Target: Ribose 5-phosphate isomerase B, from Bacteria
Target sequence: MGFKKISLGSDHAGFQMKQALLDYFKAKGVAVVDVGTDSADSCDYPEYAEKAARMVPDGSVDACVLVCGSGVGMSMAANKVAGVRAFVCSEPVSARMSRLHNDCNCICLGGRMIGLEMAKAILDAWLDTDFEGGRHQRRVEQLDAIIQRNFIQ
Starting binder, a 69-residue minibinder: SEEERRAILRFRYVDTLFRRADKAFEDGDAEAYIRAKREALEALEVLGYPALDEFIRENREELEEAERQ

Computed backbone of the complex, before any changes:
């Protein structure tokens, strides 16, 4: 298993699933930095997505897991952080492929779209899969370069 | 691939069953919980997705424990 420490964040819609996933990661022996939210009270997802996602490129954690209602907004926010490669996942096949081919380092889950057992199955596949490298490396580098090219005047 | 598409569809079906099991558990309906969980696990076992062997074993243990009660 390549990811040993992860950041974990949610908004209010993902809060219950995030809390349950703390037990999952503990059982897997994965260290977690939980950035919040801390309750089911309504909050704004971009703050938590940014806080969790930025820890990946700064080296504080190996990868990031984000939970909201659909996962869509979390992935959009996380992808604005340079070096983060996030996507929304609803089944284990895509989780595995995101690791193999895209070096995904941030996975987003919809707490209103999937159940807890499916979230665990997704994370089992994601945590157990290593980036394949090789011909995929160049495309990952191209992907990472987009943000630098488009935010520098 | 066609195999990956088939697996994706089976996982979506399995998620529906796990969510049904969760609701049955919340409602205190042990029989419905067992039926949904068993059907979900049978679908996963037919799929034979190697990355999930431990996940399947853990869920089988949970089901067997529930069946004993």
């Amino acid at each position: 298993m390549g990811f040993k420490k992860i950041s974990l964040g949610s908004d209010h819609a993902g809060f219950q699933m995030k809390q349950a996933l703390l037990d999952y990661f503990k059982a897997k022996g994965v260290a977690v930095v939980d950035v919040g939210t801390d309750s089911a009270d309504s909050c704004d997802y971009p703050e938590y997505a940014e806080k969790a996602a930025r820890m990946v490129p700064d080296g504080s954690v190996d990868a990031c897991v984000l939970v909201c209602g659909s996962g869509v907004g979390m992935s959009m926010a996380a992808n604005k952080v340079a070096g983060v490669r996030a996507f929304v996942c609803s089944e284990p096949v895509s989780a595995r492929m995101s690791r193999l081919h895209n070096d995904c380092n941030c996975i987003c889950l919809g707490g209103r779209m999937i159940g807890l057992e499916m979230a665990k199955a997704i994370l089992d596949a994601w945590l157990d899969t290593d980036f394949e490298g090789g011909r995929h490396q160049r495309r990952v580098e191209q992907l990472d370069a987009i943000i630098q090219r488009n935010f520098i005047q | 691939s066609e195999e990956e598409r088939r697996a994706i569809l089976r996982f979506r079906y399995v998620d529906t069953l796990f969510r049904r099991a969760d609701k049955a558990f919340e409602d205190g309906d042990a029989e419905a919980y067992i039926r949904a969980k068993r059907e979900a696990l049978e679908a996963l076992e037919v799929l034979g997705y190697p990355a999930l062997d431990e996940f399947i074993r853990e869920n089988r243990e949970e089901l067997e424990e529930a069946e004993r009660q």

All the structures below, and every verdict on binding, came from a structure prediction model; no assay was run.

## E62K

The first mutant carried E62K, on the binder's third helix, and its predicted binding was stronger than the starting design's. Glu62 had sat close to the target's Glu117, acid facing acid. Lys62 made no steady contact with the target, so the gain did not come with a new bond. The likeliest reason is that a repulsion between two negative charges was removed. The mutation was kept, and this mutant became the incumbent.

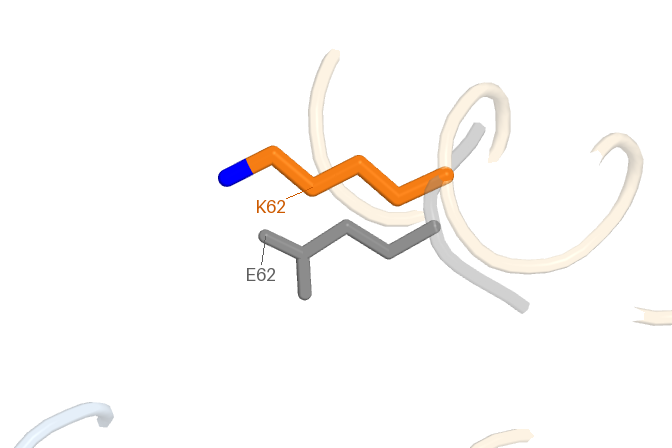
Close-up of E62K, with the old side chain in gray and the new one in orange; no target residue is close enough to be drawn. Dashes in these pictures mark polar contacts in a single prediction; the text follows the consensus of the predictions, so the two can differ.

## D15T

D15T, in the first helix, left predicted binding much weaker, and the incumbent stayed. Asp15 had touched the target's Ile114 and Met118, and its side chain had hydrogen-bonded to the backbone of the target's Gly115. With Thr15 the model no longer settled on a trustworthy placement of the binder, so there were no new contacts to compare. Threonine is shorter and uncharged, and probably could not replace what the acid did here.

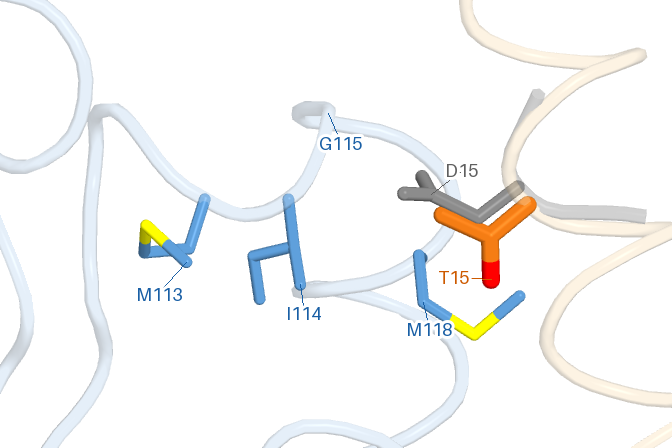
Close-up of D15T, with the mutant laid onto the earlier design's pose, showing target residues Met113, Ile114, Gly115 and Met118.

## R12F

Swapping a charged side chain for an aromatic one on the first helix, R12F left predicted binding about where it was, and the mutation was not carried forward. Arg12 had only grazed the target's Ser90, while Phe12 rested against the target's Glu91. Nearby, the binder's Tyr49 picked up the target's Pro92, and its Ala51 exchanged the target's Ala125 for Asp128. An acidic neighbor offers a phenyl ring little, which may be why the extra contact brought no benefit.

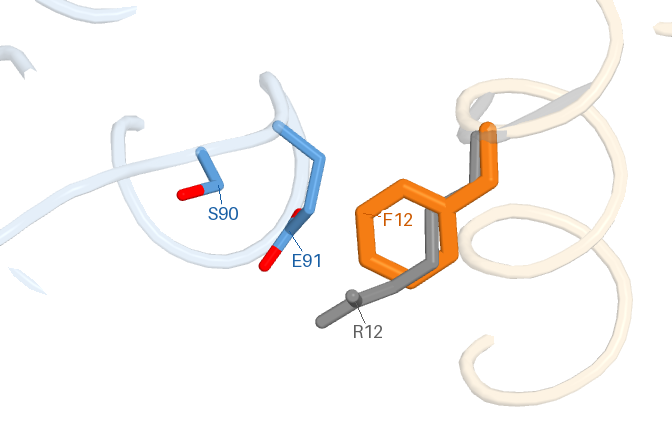
Close-up of R12F, showing target residues Ser90 and Glu91.

## L52W

Predicted binding was much weaker with L52W, a mutation in the loop before the third helix, and the incumbent was retained. Leu52 had nestled against the target's Pro92 and Ala121. Trp52 kept Pro92 but traded Ala121 for Ala125, and its neighbors shifted: Tyr49 lost the target's Val93, Ala51 lost Ala125 and Phe55 lost Lys120. A new salt bridge from the binder's Lys62 to the target's Glu117 did not make up for this. Tryptophan was probably too bulky for the space leucine had filled.

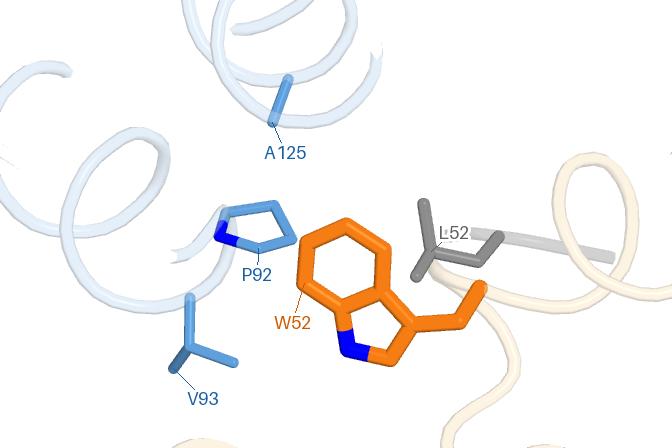
Close-up of L52W, with the old binder laid onto the new pose, showing target residues Pro92, Val93 and Ala125.

## Y49F

Y49F, in the same loop, removed a single hydroxyl group, and predicted binding came out stronger. Tyr49 had lain against the target's Val93 and Arg96; Phe49 held both and added Pro92. Elsewhere, the binder's Phe11 gained the target's Glu91 and Ala51 gained Asp128. A plain phenyl ring may suit the greasy surface of Pro92 and Val93 a little better than a ring carrying a polar group. The mutant, with Lys62 and Phe49 together, became the incumbent.

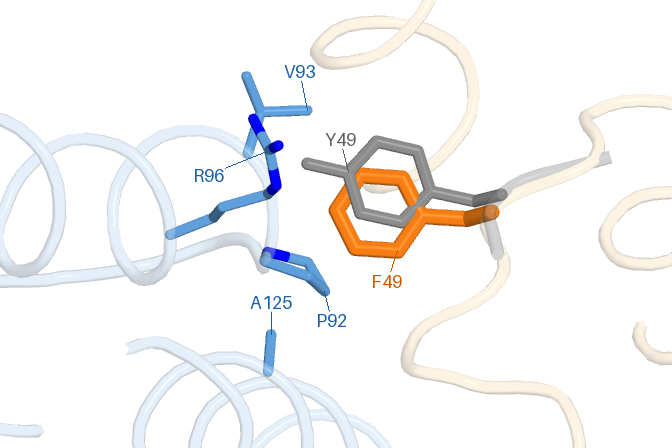
Close-up of Y49F, showing target residues Pro92, Val93, Arg96 and Ala125.

## F49I

At the same position, F49I made predicted binding much weaker, and Phe49 stayed. The ring had covered the target's Pro92, Val93 and Arg96, whereas Ile49 only brushed Val93. The loss spread along the binder: Glu4 and Ile8 both came away from Val93, and Ala51 from the target's Asp128. Isoleucine is hydrophobic too, so greasiness alone was evidently not enough. Its shorter side chain probably did not reach across the same patch.

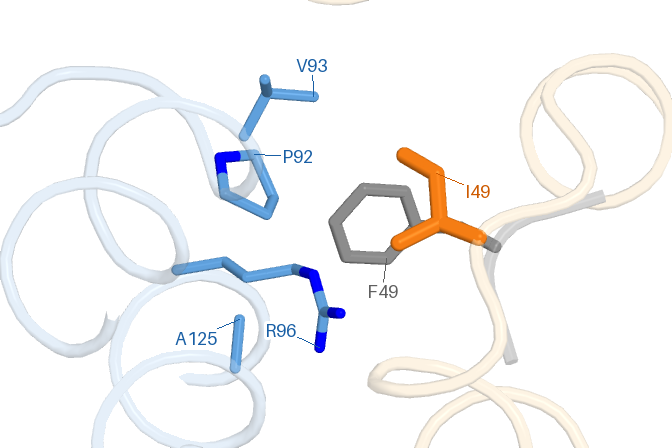
Close-up of F49I, showing target residues Pro92, Val93, Arg96 and Ala125.

## Y13E

For Y13E, on the first helix, predicted binding was essentially unchanged, and the incumbent stood. Neither Tyr13 nor Glu13 made any steady contact with the target. The mutation exchanged an aromatic side chain for a negatively charged one, a drastic change in character, yet it happened away from the interface. That is probably why it mattered so little.

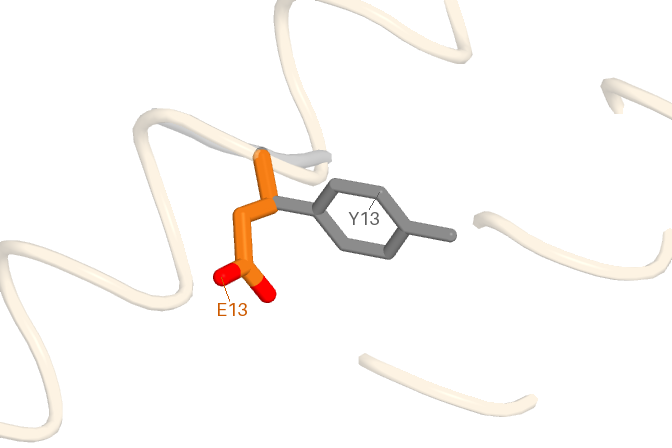
Close-up of Y13E; no target residue is close enough to be drawn.

## V14S

One residue along, V14S also gave predicted binding about equal to the incumbent's, and it was not adopted. Val14 had pressed against the target's Met118, a contact that the smaller, polar Ser14 almost gave up. Meanwhile the binder's Glu54 formed a salt bridge with the target's Lys28. That new bridge may have offset the lost hydrophobic contact, or the valine may have contributed little; the mutant cannot tell these apart.

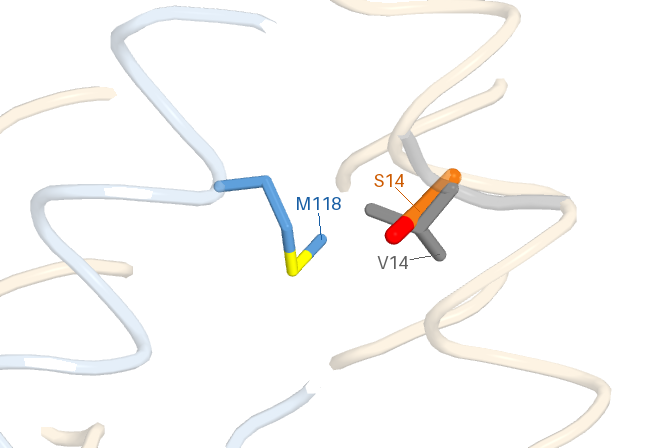
Close-up of V14S, showing target residue Met118.

## F55L

F55L, on the third helix, produced stronger predicted binding. Phe55 had touched the target's Glu117, Lys120 and Ala121. Leu55 kept Lys120 and Ala121 but let go of the acidic Glu117. Around it, the binder's Phe49 reached the target's Ala125, which Ala51 gave up, and Glu54 bridged to Lys28. A smaller hydrophobic side chain probably fitted this spot better, allowing its neighbors to settle. With Leu55 added to Phe49 and Lys62, this mutant became the incumbent.

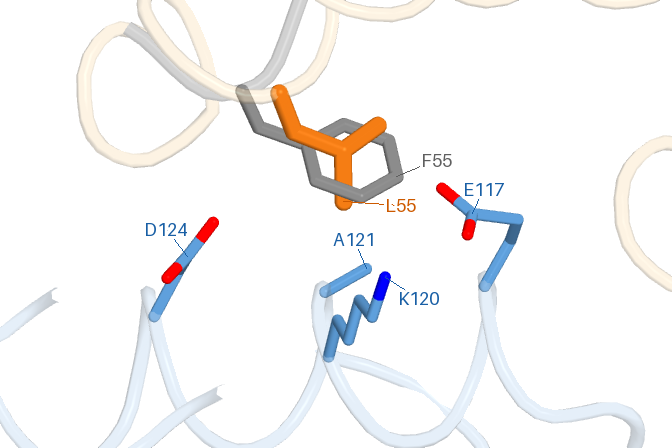
Close-up of F55L, showing target residues Glu117, Lys120, Ala121 and Asp124.

## N59R

A longer, positively charged side chain arrived with N59R, one turn further along the third helix, and predicted binding was much weaker. Asn59 had hydrogen-bonded to the target's Glu117. Arg59 formed a salt bridge to that same acid, but it also lay close to the target's Lys120, positive beside positive. The bridge between the binder's Glu54 and the target's Lys28 disappeared as well. Repulsion from Lys120 and that lost bridge may together have outweighed the new attraction. The incumbent kept Asn59.

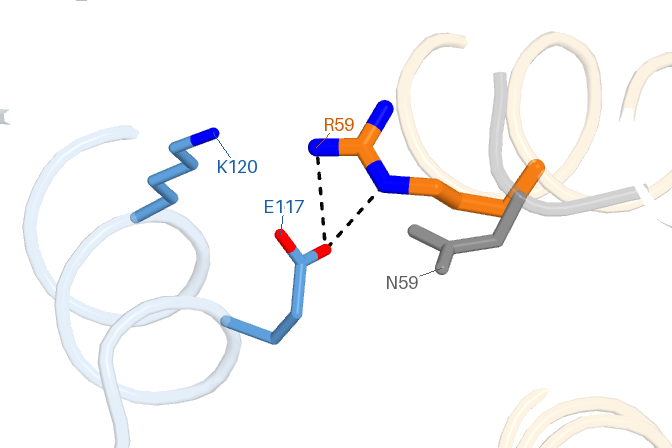
Close-up of N59R, showing target residues Glu117 and Lys120.

## F11Y

F11Y added a hydroxyl group to a central residue of the first helix, and predicted binding hardly moved. Phe11 had touched the target's Glu91, Pro92, Val93 and Met118. Tyr11 held on to Pro92 and Val93 only, while the binder's Arg12 gained Ser90. Since the two contacts that remained were the hydrophobic pair Pro92 and Val93, they may account for most of what this side chain contributes. The mutation was not carried forward.

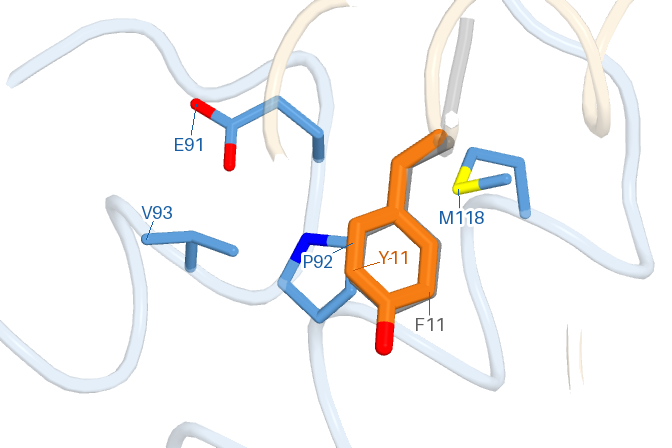
Close-up of F11Y, showing target residues Glu91, Pro92, Val93 and Met118.

## D15A

Position 15 was changed again with D15A, and predicted binding was weaker, so Asp15 remained. Ala15 still touched the target's Met118, but lost Ile114 and the hydrogen bond to the backbone of Gly115. The binder's Arg19 also came away from Gly115, and Phe11 from Met118. There were gains too: Glu4 met the target's Met97, Phe18 met Met118, and Lys62 bridged to Glu117. Alanine has no polar group with which to make the missing hydrogen bond, which is the simplest explanation for the loss.

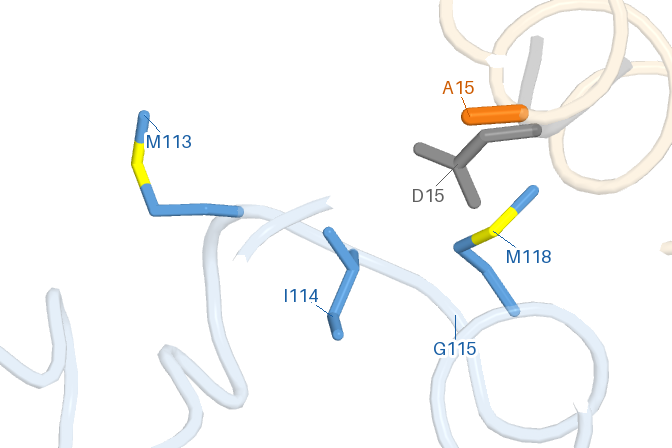
Close-up of D15A, showing target residues Met113, Ile114, Gly115 and Met118.

## R19W

R19W, near the end of the first helix's contact with the target, weakened predicted binding, and the incumbent was unchanged. The side chain of Arg19 had hydrogen-bonded to the backbone of the target's Met113 and rested on Gly115. Trp19 made no steady contact at all. Tryptophan is large and mostly hydrophobic, and it seems to have been a poor substitute for a long, charged side chain that could reach the loop's polar backbone.

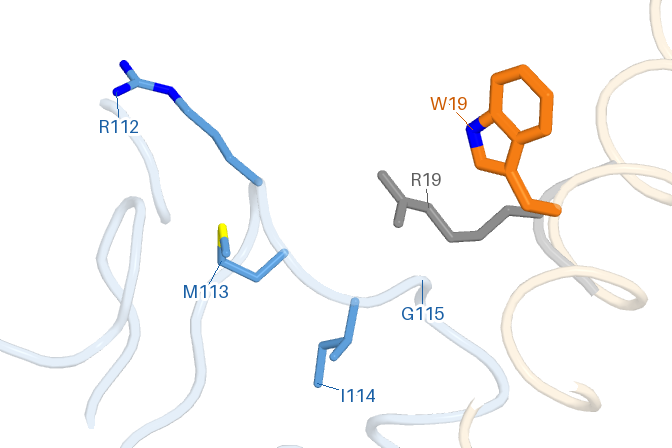
Close-up of R19W, showing target residues Arg112, Met113, Ile114 and Gly115.

## L55Y

With L55Y, an aromatic ring returned to position 55, this time bearing a hydroxyl group. Predicted binding was much weaker. Leu55 had covered the target's Lys120 and Ala121; Tyr55 left both and hydrogen-bonded to Glu117 instead. The binder's Asn59 lost its own hydrogen bond to that acid, and Glu54 lost its bridge to Lys28. The new bond thus came at the expense of others, and the larger side chain probably disturbed the fit. Leu55 stayed in the incumbent.

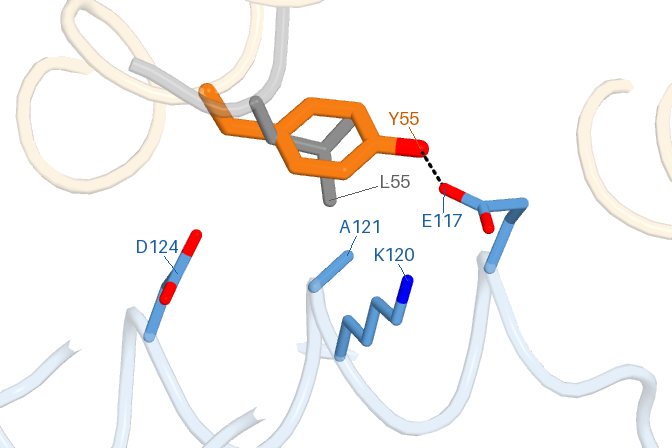
Close-up of L55Y, showing target residues Glu117, Lys120, Ala121 and Asp124.

## F49Y

F49Y restored the starting residue at position 49, now alongside Leu55 and Lys62, and predicted binding was about the same. Tyr49 kept the target's Pro92, Val93 and Arg96, losing only Ala125. The ring's main contacts survived, which probably explains the small effect. It also tempers the earlier result: phenylalanine's advantage over tyrosine did not show in this background. The incumbent kept Phe49.

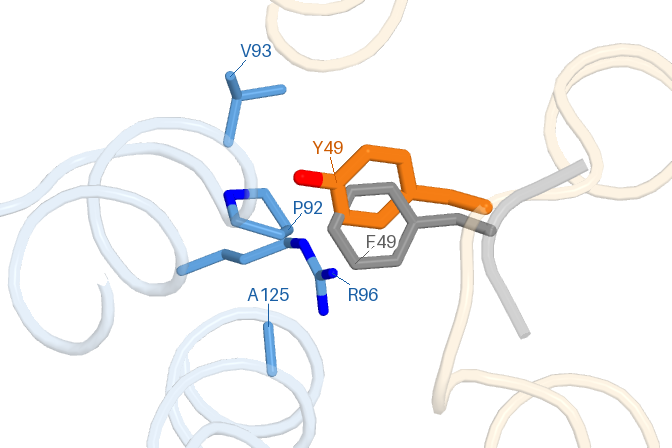
Close-up of F49Y, showing target residues Pro92, Val93, Arg96 and Ala125.

## V14F

A larger hydrophobic side chain at position 14, V14F, made predicted binding much weaker, and Val14 was retained. Phe14 barely met the target's Met118, which Val14 had pressed against. Ser14 had lost nearly the same contact at no clear cost, so the missing contact cannot be the whole story. Bulk is the more likely problem, though the contacts do not show it directly.

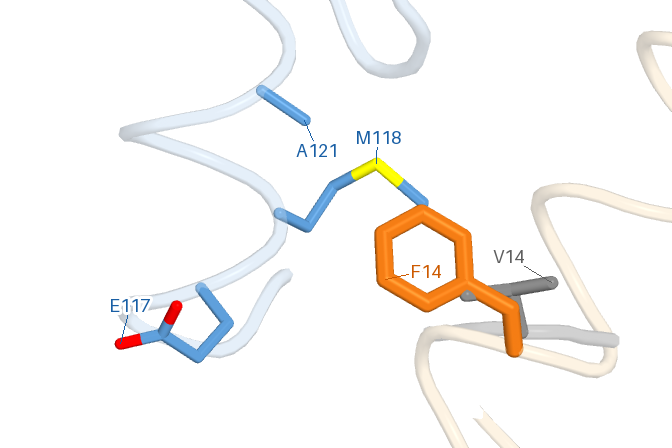
Close-up of V14F, showing target residues Glu117, Met118 and Ala121.

## E54Q

E54Q, at the start of the third helix, took away a negative charge while keeping nearly the same shape. Predicted binding was about level with the incumbent's, and the mutation was not adopted. Glu54 had formed a salt bridge with the target's Lys28; Gln54 kept hold of the same lysine through a hydrogen bond. A polar link of either kind appears to be enough here.

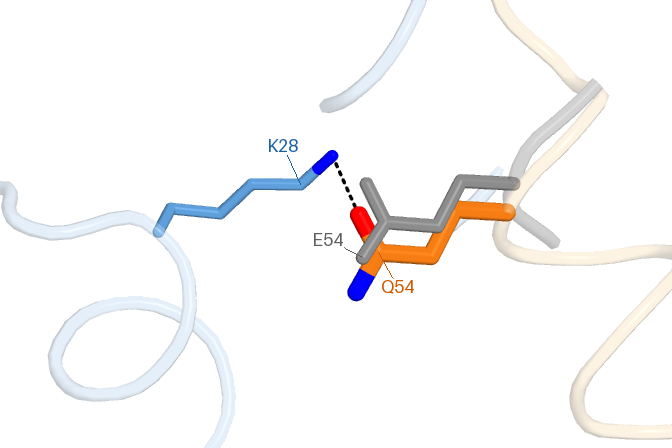
Close-up of E54Q, showing target residue Lys28.

## F18H

On the first helix, F18H left predicted binding much weaker, and Phe18 stayed. His18 still lay against the target's Glu117, as Phe18 had, so the direct contact does not explain the drop. Elsewhere, the binder's Phe11 lost the target's Glu91, while Arg12 gained a side-chain hydrogen bond to the backbone of Ser90. Histidine is smaller and more polar than phenylalanine, which may matter, but the size of the effect remains unexplained.

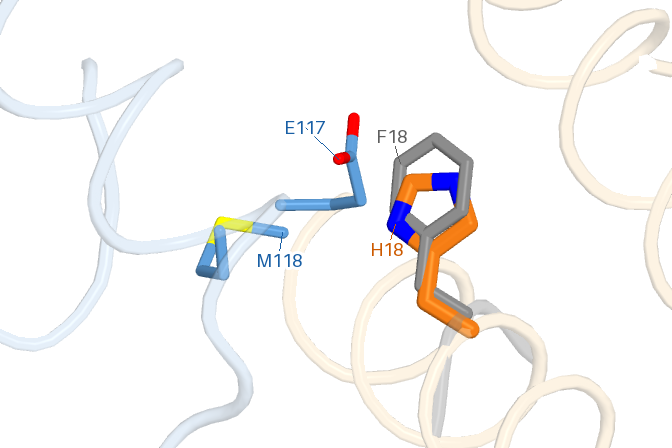
Close-up of F18H, showing target residues Glu117 and Met118.

## F49M

F49M replaced the ring at position 49 with a flexible, unbranched hydrophobic chain, and predicted binding was again about the same. Met49 kept the target's Pro92 and Val93 but lost Arg96 and Ala125. The two contacts it shared with Phe49 and Tyr49 are probably the ones that count, since Ile49 had lost Pro92 and barely met Val93. The incumbent was left as it stood.

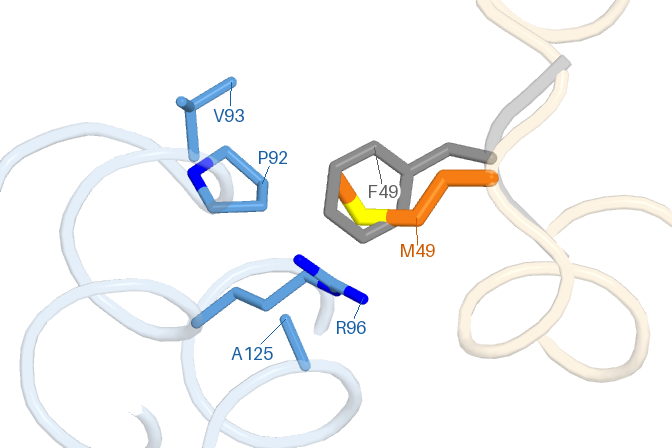
Close-up of F49M, showing target residues Pro92, Val93, Arg96 and Ala125.

## The final design

The last incumbent was the best of the series. It differed from the start by E62K, Y49F and F55L, and its predicted binding was much stronger than the starting design's.

Final binder: SEEERRAILRFRYVDTLFRRADKAFEDGDAEAYIRAKREALEALEVLGFPALDELIRENREKLEEAERQ

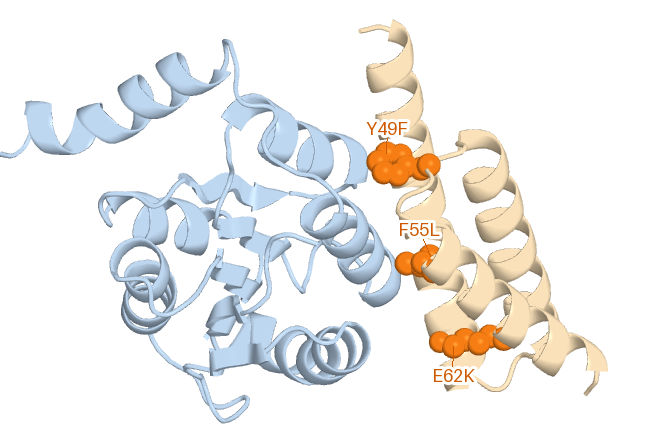
The whole final complex, with the target in pale blue, the binder in pale orange, and the side chains that differ from the start as orange spheres.

## What this target wants from a binder

The predictions favor a hydrophobic center flanked by well-placed polar contacts. At position 49, the side chain should cover the target's Pro92 and Val93: phenylalanine, tyrosine and methionine all managed it, and isoleucine did not. Position 11 meets the same pair and accepted either phenylalanine or tyrosine.

Next to the target's Lys120 and Ala121, position 55 favored leucine over both aromatic residues tried. Leucine also served position 52 far better than tryptophan. Position 14 should stay small, since serine was tolerated and phenylalanine was not. Phenylalanine is the safer choice at position 18, although the contacts do not say why.

On the polar side, Asp15 and Arg19 reach the backbone of the target's loop at Met113 to Gly115, and every replacement tried at either position weakened predicted binding. Position 54 needs a polar partner for Lys28, charged or not, although that contact came and went between models.

Charge needs care around the target's Glu117 and Lys120, which sit near each other. An acid at position 62 is best avoided, while at position 59 the modest asparagine did better than arginine. Positions 12 and 13 had little influence in the single change tried at each. The general lesson is to judge a mutation by the contacts it costs its neighbors as well as by those it makes itself.